The target is a trafficking protein particle complex subunit from Komagataella.

Target sequence: MKVLSLYLLNKSGGLIYQRDFNPESNGINKLSSNDYLITAGTLHSIHAIVAGLTPPVLYPIQENQTGNQNQTGLFQVETEKFNLFIYQTLTGLKIISIVQKGVSQETATRFMANVHSIYSDYVMKNPFYTLDMPIKCQLFSNKVLLLSEAS

Starting binder: SEAYRLALQLYAELWEDLMFGKDDGESPSEILRQARRVFRELFKEYVENGRDREALKRYIEENSGKWSKRLGKFLEKYADRFVELFDAMADQ

Structure prediction before any mutation:
């Protein structure tokens, strides 16, 4: 499986991790840190743009009136050159994988489930990590790289 | 929802152009920020003109000079997909 790029977004749409894999050999333009932040914010706001006609908040007993209303699950979008997969967890974490065409949904789902497991083990269980802040853990990055290289 | 999926498809196509396309010197961040504003503008125009596909296409052509060149070309290329998206949004 060939992963081109990976994004992790917190529940507020903040970019907590971003990585391009082998960008020179994959023909990926070098984008600035600000470009990736704006990309993440745009992805997060698409739901709000689409929902702008009706407030999303008519739930009994529910107090989270501006929260993410989507259930956990996988979204897939295909373009001419890549497939984009979005997996949203129950806690509102979004894992976004951009992969080469031809990668199956099952393979991409397995990759993202493993990324979530690595996140849980090496980021969330780190007592010095502040929730929703950028991931600075080199071990996380190394594990994700090794995962991306496994076929 | 159908509207969300269509919006995500259009965003992914724009992002693909920024990721792999020729760098014309236009800032990707500015293009993305402008896109968010312009998408709302186009939806408003489409609905206010009675969901007229040809009026929307004309509006895009007439106003493309106000936008970045890459965004304008993107909007012209995908105008029919925007009609599908905007119909799905208005039907919600």

Every structure and binding outcome here is a computed prediction, not a measurement.

Would Arg33Ile in the binder disrupt binding to the target? No, it is predicted to enhance it. Arg33, on the binder's second helix, rests against the target's Ile38, while the isoleucine finds no steady partner in this model. Elsewhere, binder Trp15 picks up target Leu43 and binder Phe39 picks up target Ile49. The benefit may therefore be indirect, since the contacts at position 33 don't explain it. This mutant becomes the current lead.

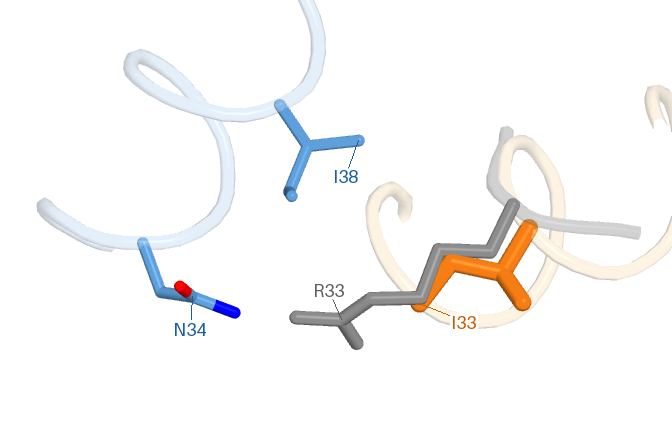
Arg33Ile near the target's Asn34 and Ile38, with the old side chain in gray, the new one in orange and target residues in blue. In every panel, a dashed line is a polar contact in that particular model; some don't hold up in repeat predictions, and the text doesn't count them.

How would Tyr4Phe + Glu16Val + Arg40Ile change the binder's engagement with the target? Predicted engagement stays about the same, so the lead stands. On the binder's first helix, Phe4 meets target Ile46 and His47 just as the tyrosine does. Val16 only touches target Thr79, giving up the glutamate's hydrogen bonds to the Thr79–Lys81 loop but also escaping the like charge of target Glu80. Those effects may cancel. Neither side chain at binder position 40 makes steady contact.

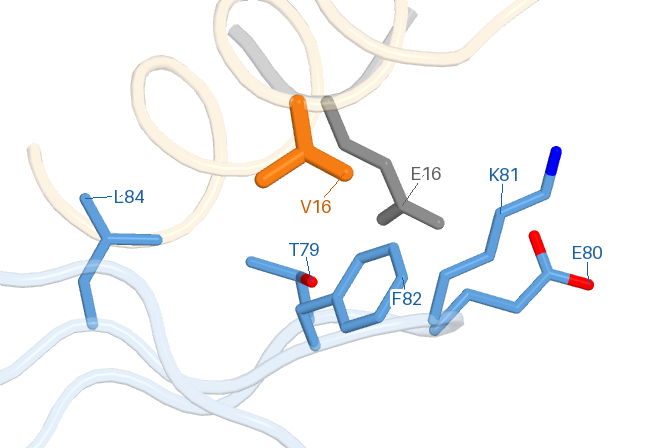
Glu16Val beside the target's Thr79, Glu80, Lys81 and Phe82.

Which direction does binding move with Tyr11Phe + Trp15Tyr + Ala35Phe? Upward, in the prediction. Binder Phe11 loses the tyrosine's hydrogen bond to the backbone of target Thr39 but stays against Thr42, Leu43 and Ile46, a largely nonpolar patch suited to a plain ring. Binder Tyr15 lets go of target Leu43 and Leu84, adding a hydrogen bond to Tyr7 and a contact with Phe82. On the second helix, Phe35 reaches target Thr42, where alanine has no steady contact. No single edit can take the credit, and all three go into the new lead.

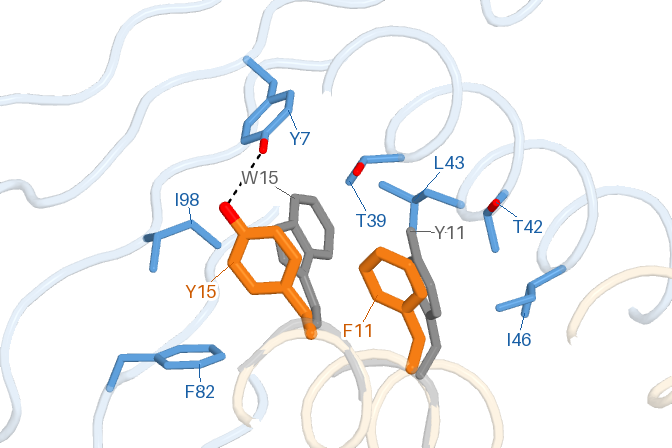
Trp15Tyr and Tyr11Phe among target residues including Tyr7, Thr39, Leu43, Ile46 and Phe82.

True or false: compared with the current lead, Leu32His changes binding very little. True, as modelled. Binder Leu32 lies along the target helix bearing Ile38, Thr39 and Thr42. Histidine covers the same residues and hydrogen-bonds to both threonines. Threonine offers a methyl group as well as a hydroxyl, which may be why either side chain serves. The lead keeps its leucine.

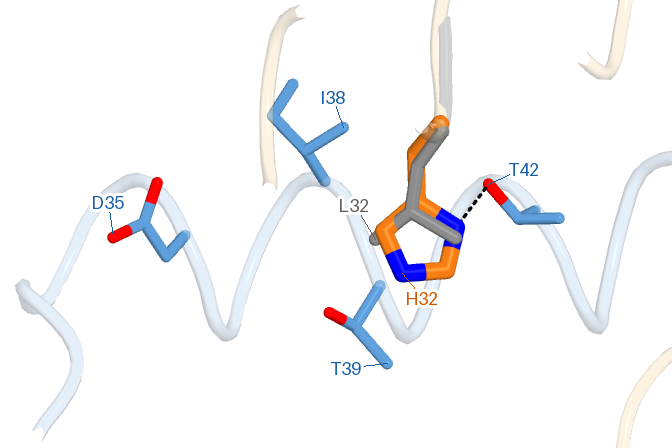
Leu32His facing the target's Ile38, Thr39 and Thr42.

Should I expect Leu32Glu to boost binding? No, expect a decline. Glutamate also hydrogen-bonds to target Thr39 and Thr42, but it loses the snug fit against Thr42, and the binder's Tyr15 and Pro28 lose contacts with target Tyr7 and Leu31, respectively. Since histidine is tolerated, polarity alone is unlikely to be the trouble. More plausibly, a negative charge is costly to bury here, not far from target Asp35. The edit is dropped.

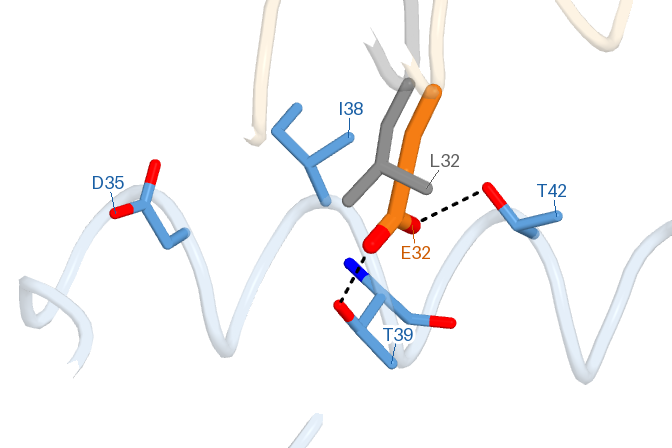
Leu32Glu with the target's Asp35, Ile38, Thr39 and Thr42.

Would Glu13Asp disrupt binding? No, predicted binding looks undisturbed. Glu13, on the binder's first helix, leans on target Thr79, and the shorter aspartate only grazes it. That contact seems to matter little, and the lead is unchanged.

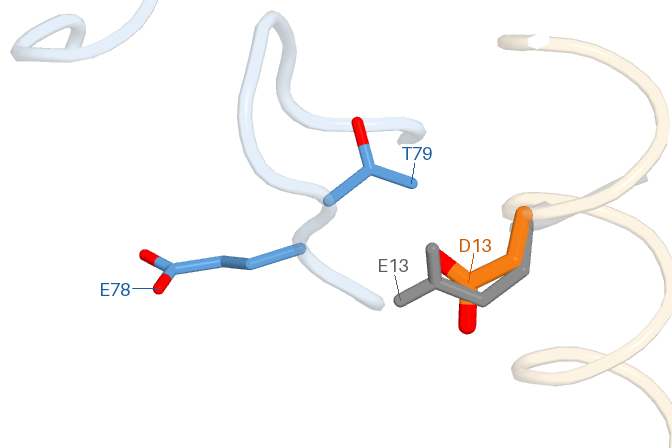
Glu13Asp next to the target's Glu78 and Thr79.

How would Glu13Ser + Ile33Leu + Arg40Phe change engagement? It leaves modelled engagement much as it is. Binder Ser13, like aspartate, scarcely reaches target Thr79. In the current lead, binder Ile33 touches target Ile38 and binder Arg40 touches target Ile49, and the replacements keep those partners. A leucine or a phenyl ring can apparently supply similar nonpolar surface. None of these edits is kept.

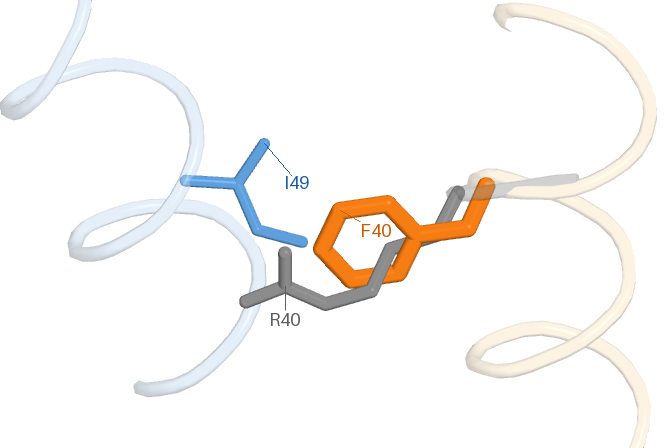
Arg40Phe alongside the target's Ile49.

Which direction does binding move with Phe11Gly + Phe20His + Pro28Tyr? Sharply downward in the prediction, which cannot place this mutant reliably on the target. In the lead, binder Phe11 covers target Thr42, Leu43 and Ile46, binder Phe20 sits among Ile28, Lys81 and Phe82, and binder Pro28 meets Leu31 and Asp35. Glycine removes a whole ring and tends to loosen helices, histidine is more polar than phenylalanine, and tyrosine is far bulkier than proline. Any of these could contribute, and the mutant is set aside.

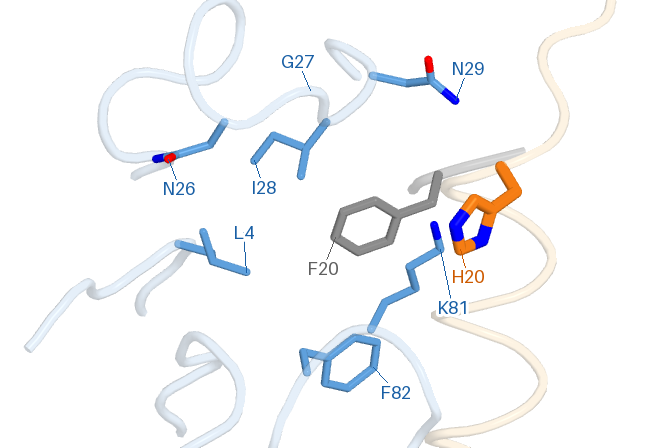
Phe20His, with the mutant laid onto the earlier design's pose, near the target's Ile28, Lys81 and Phe82.

True or false: Glu16Lys makes little difference to binding. True, according to the prediction. Binder Lys16 turns the like-charge encounter with target Glu80 into a salt bridge and stays against Lys81 and Phe82. However, it gives up the glutamate's hydrogen bonds to Thr79 and the loop backbone. As with valine, relief from repulsion may simply offset the lost bonds. Glu16 remains in the lead.

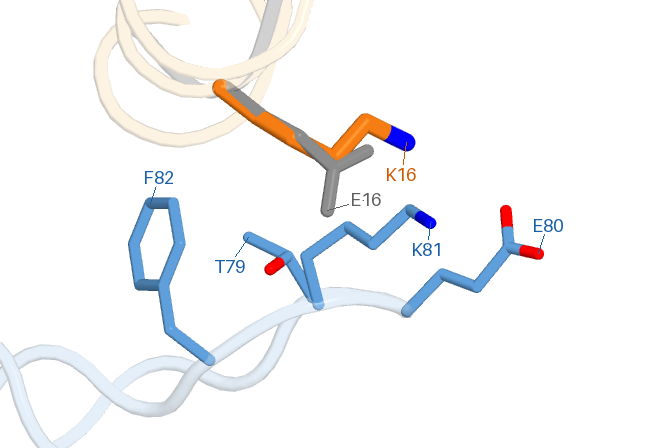
Glu16Lys at the target loop carrying Thr79, Glu80, Lys81 and Phe82.

Should I expect Phe11Tyr + Met19Leu to boost binding? No, a decline is predicted. Binder Tyr11 regains its hydrogen bond to the backbone of target Thr39. Leu19, at the end of the first helix, keeps the backbone bonds to target Asn29 but loses methionine's contacts with Ile28 and Leu31, perhaps for lack of reach. Binder Tyr15 and Phe35 also slip off target Phe82 and Thr42, respectively. Either edit could be responsible, and neither is kept.

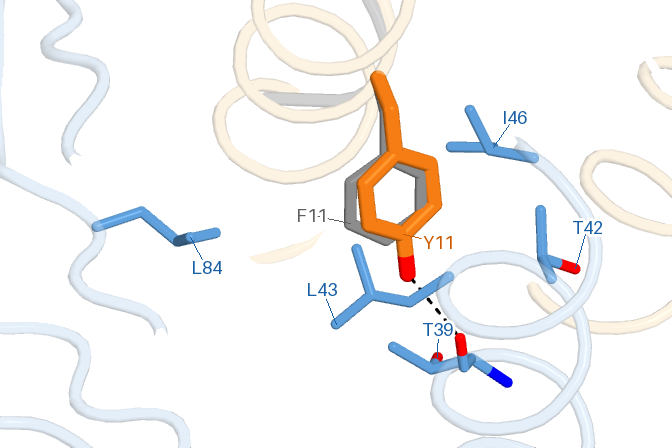
Phe11Tyr beside the target's Thr39, Thr42, Leu43 and Ile46.

Would Leu18Asn + Phe20Lys + Arg36Ile disrupt binding? Yes, predicted binding weakens. Binder Asn18 lacks the backbone hydrogen bond that Leu18 makes to target Asn29. Binder Lys20 only brushes target Lys81, a like charge, and abandons Ile28 and Phe82. On the second helix, Ile36 trades arginine's hydrogen bond to target Thr42 for added contact with Ser45, Ile46 and Ile49. The losses around the end of the first helix may outweigh that extra coverage. The lead stands.

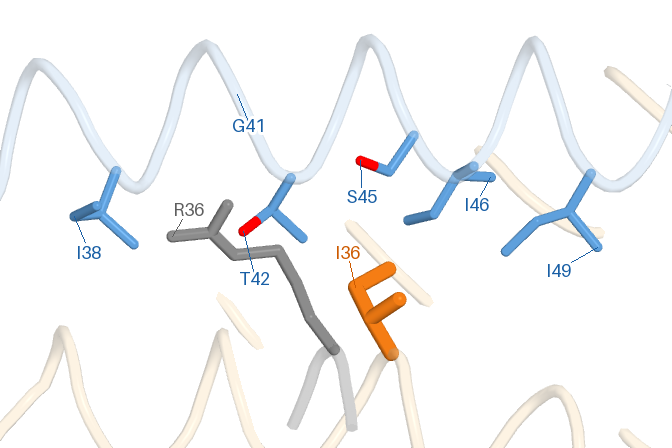
Arg36Ile against the target's Thr42, Ser45, Ile46 and Ile49.

How would Ser29Ala + Arg36Gln change engagement? It strengthens modelled engagement. Binder Ala29 gives up serine's side-chain hydrogen bonds to target Asn34 and Asp35, but keeps the backbone bond to Asp35 and nestles against Asp35 and Ile38. Binder Gln36 retains the hydrogen bond to target Thr42 and adds one to Ser45. Alanine favors helices and a neutral amide pairs well with hydroxyls, so either edit could help. Both pass into the new lead.

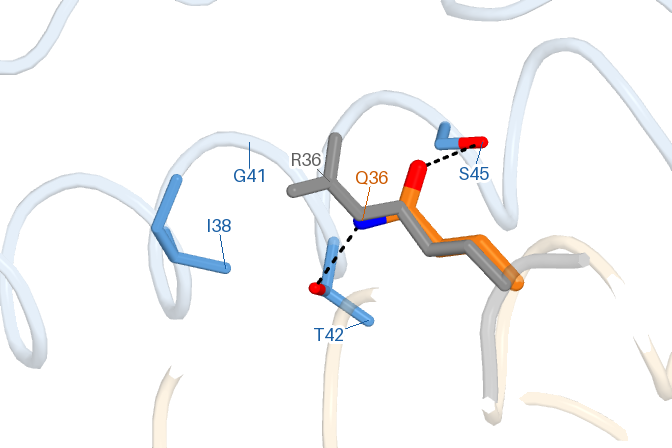
Arg36Gln near the target's Thr42 and Ser45.

Which direction does binding move with Tyr15Gln + Glu16Tyr? Downward, by prediction. Binder Tyr15 hydrogen-bonds to target Tyr7 and fills the space among Tyr7, Thr39, Phe82 and Ile98, whereas glutamine makes only glancing contact. Binder Tyr16 stays against target Lys81 and Phe82 without the glutamate's hydrogen bonds. Other mutants lose those bonds at no net cost, so the missing ring at position 15 is the likelier cause, though it isn't tested alone. Both edits are discarded.

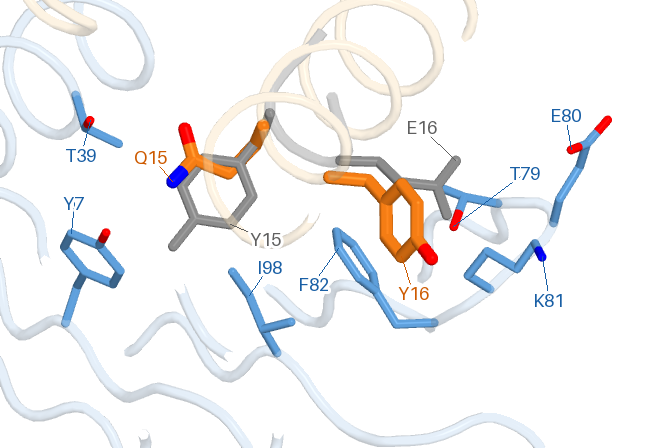
Glu16Tyr and Tyr15Gln with target residues including Tyr7, Thr39, Lys81, Phe82 and Ile98.

True or false: compared with the current lead, Arg53Lys barely changes binding. True, as computed. This position is on the binder's third helix, and neither side chain has steady contact with the target. The edit also preserves the positive charge, so little change makes sense. The lead keeps Arg53.

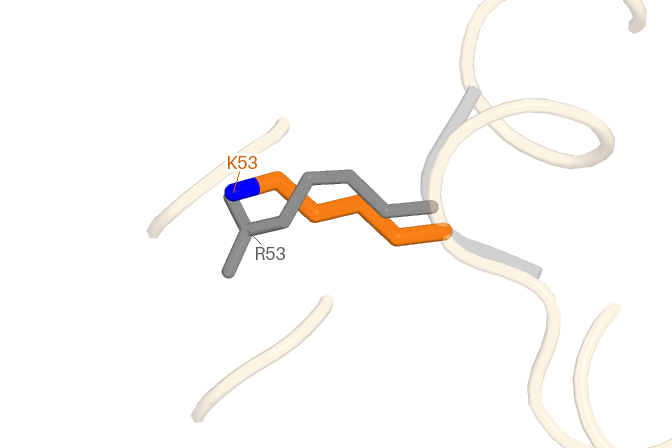
Arg53Lys, with no target residue close enough to be drawn.

Should I expect Gln9Met + Phe20Gln + Phe43Trp to boost binding? No, expect a steep decline. Binder Met9 still touches target Val77 but cannot make glutamine's hydrogen bond to the backbone of Glu78. Binder Gln20 keeps target Lys81 while losing Ile28 and Phe82. Binder Trp43 loses phenylalanine's contact with target Leu53, as does binder Met89 on the fourth helix. Every mutant that replaces Phe20 fares worse, which suggests the ring matters, but each carries other edits too. This one is not kept.

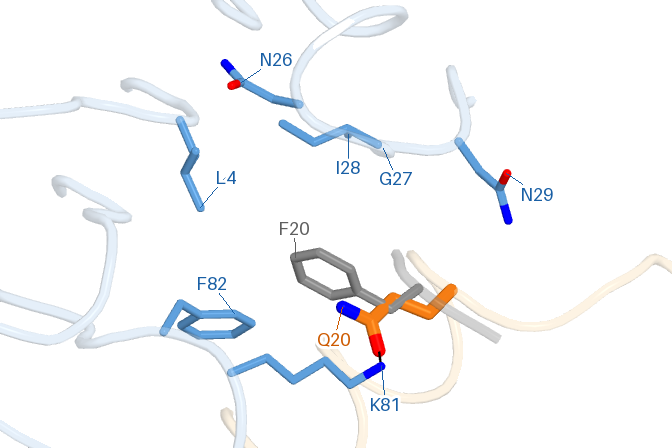
Phe20Gln near the target's Ile28, Lys81 and Phe82.

Would Phe39Ser disrupt binding? No, it looks undisturbed in the model. Binder Phe39 rests on target Ile49, and serine has no steady contact. Binder Arg40 also leaves Ile49, and binder Met89 leaves target Leu53, but binder Gln36 now reaches Ile49, perhaps making up part of the loss. The lead stays as it is.

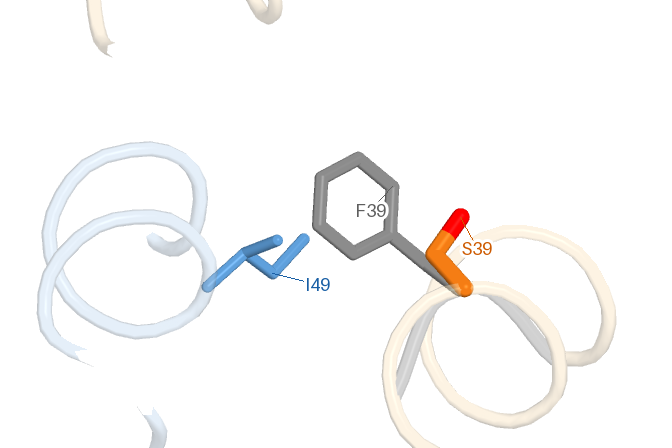
Phe39Ser beside the target's Ile49.

The best design overall is thus the lead carrying Tyr11Phe + Trp15Tyr + Ser29Ala + Arg33Ile + Ala35Phe + Arg36Gln. It is predicted to bind far better than the starting binder, with a confidently modelled interface.

Final binder: SEAYRLALQLFAELYEDLMFGKDDGESPAEILIQFQRVFRELFKEYVENGRDREALKRYIEENSGKWSKRLGKFLEKYADRFVELFDAMADQ

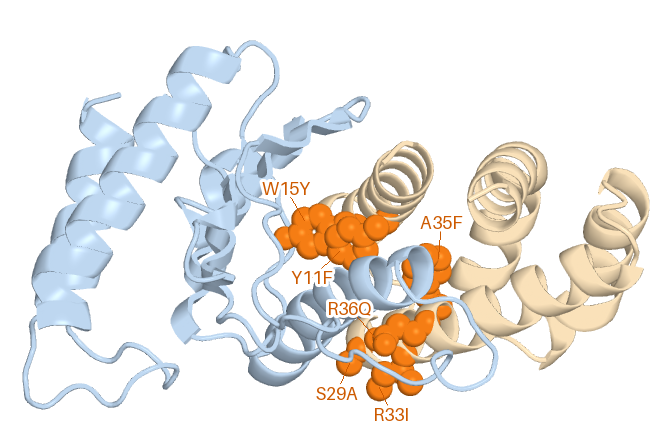
The whole final complex, with the target in pale blue, the binder in pale orange and side chains that differ from the start as orange spheres.

The predictions favor a binder that brings aromatic and other nonpolar side chains to this target along its first helix. That means Phe11 against target Leu43 and Ile46, Tyr15 beside target Tyr7 and Ile98, Met19 reaching target Ile28 and Leu31, and Phe20 among target Ile28, Lys81 and Phe82. The binder's backbone at positions 18, 19 and 21 adds hydrogen bonds to target Asn29. Much of this evidence comes from combined edits, so it supports the arrangement more firmly than any one residue.

On the second helix, the predictions favor mostly uncharged side chains along the target's Asp35–Ser45 stretch: a small Ala29, leucine or histidine at 32, isoleucine or leucine at 33, a ring at 35, and a glutamine at 36 bonding to target Thr42 and Ser45. Binder positions 13, 39, 40 and 53 look forgiving, and position 16 accepts either charge. The changes to avoid are glutamate at 32 and, less certainly, shortening Met19 or replacing the rings at 11, 15 and 20 with tiny or polar side chains. Extra hydrogen bonds or a new salt bridge do not by themselves bring better predicted binding.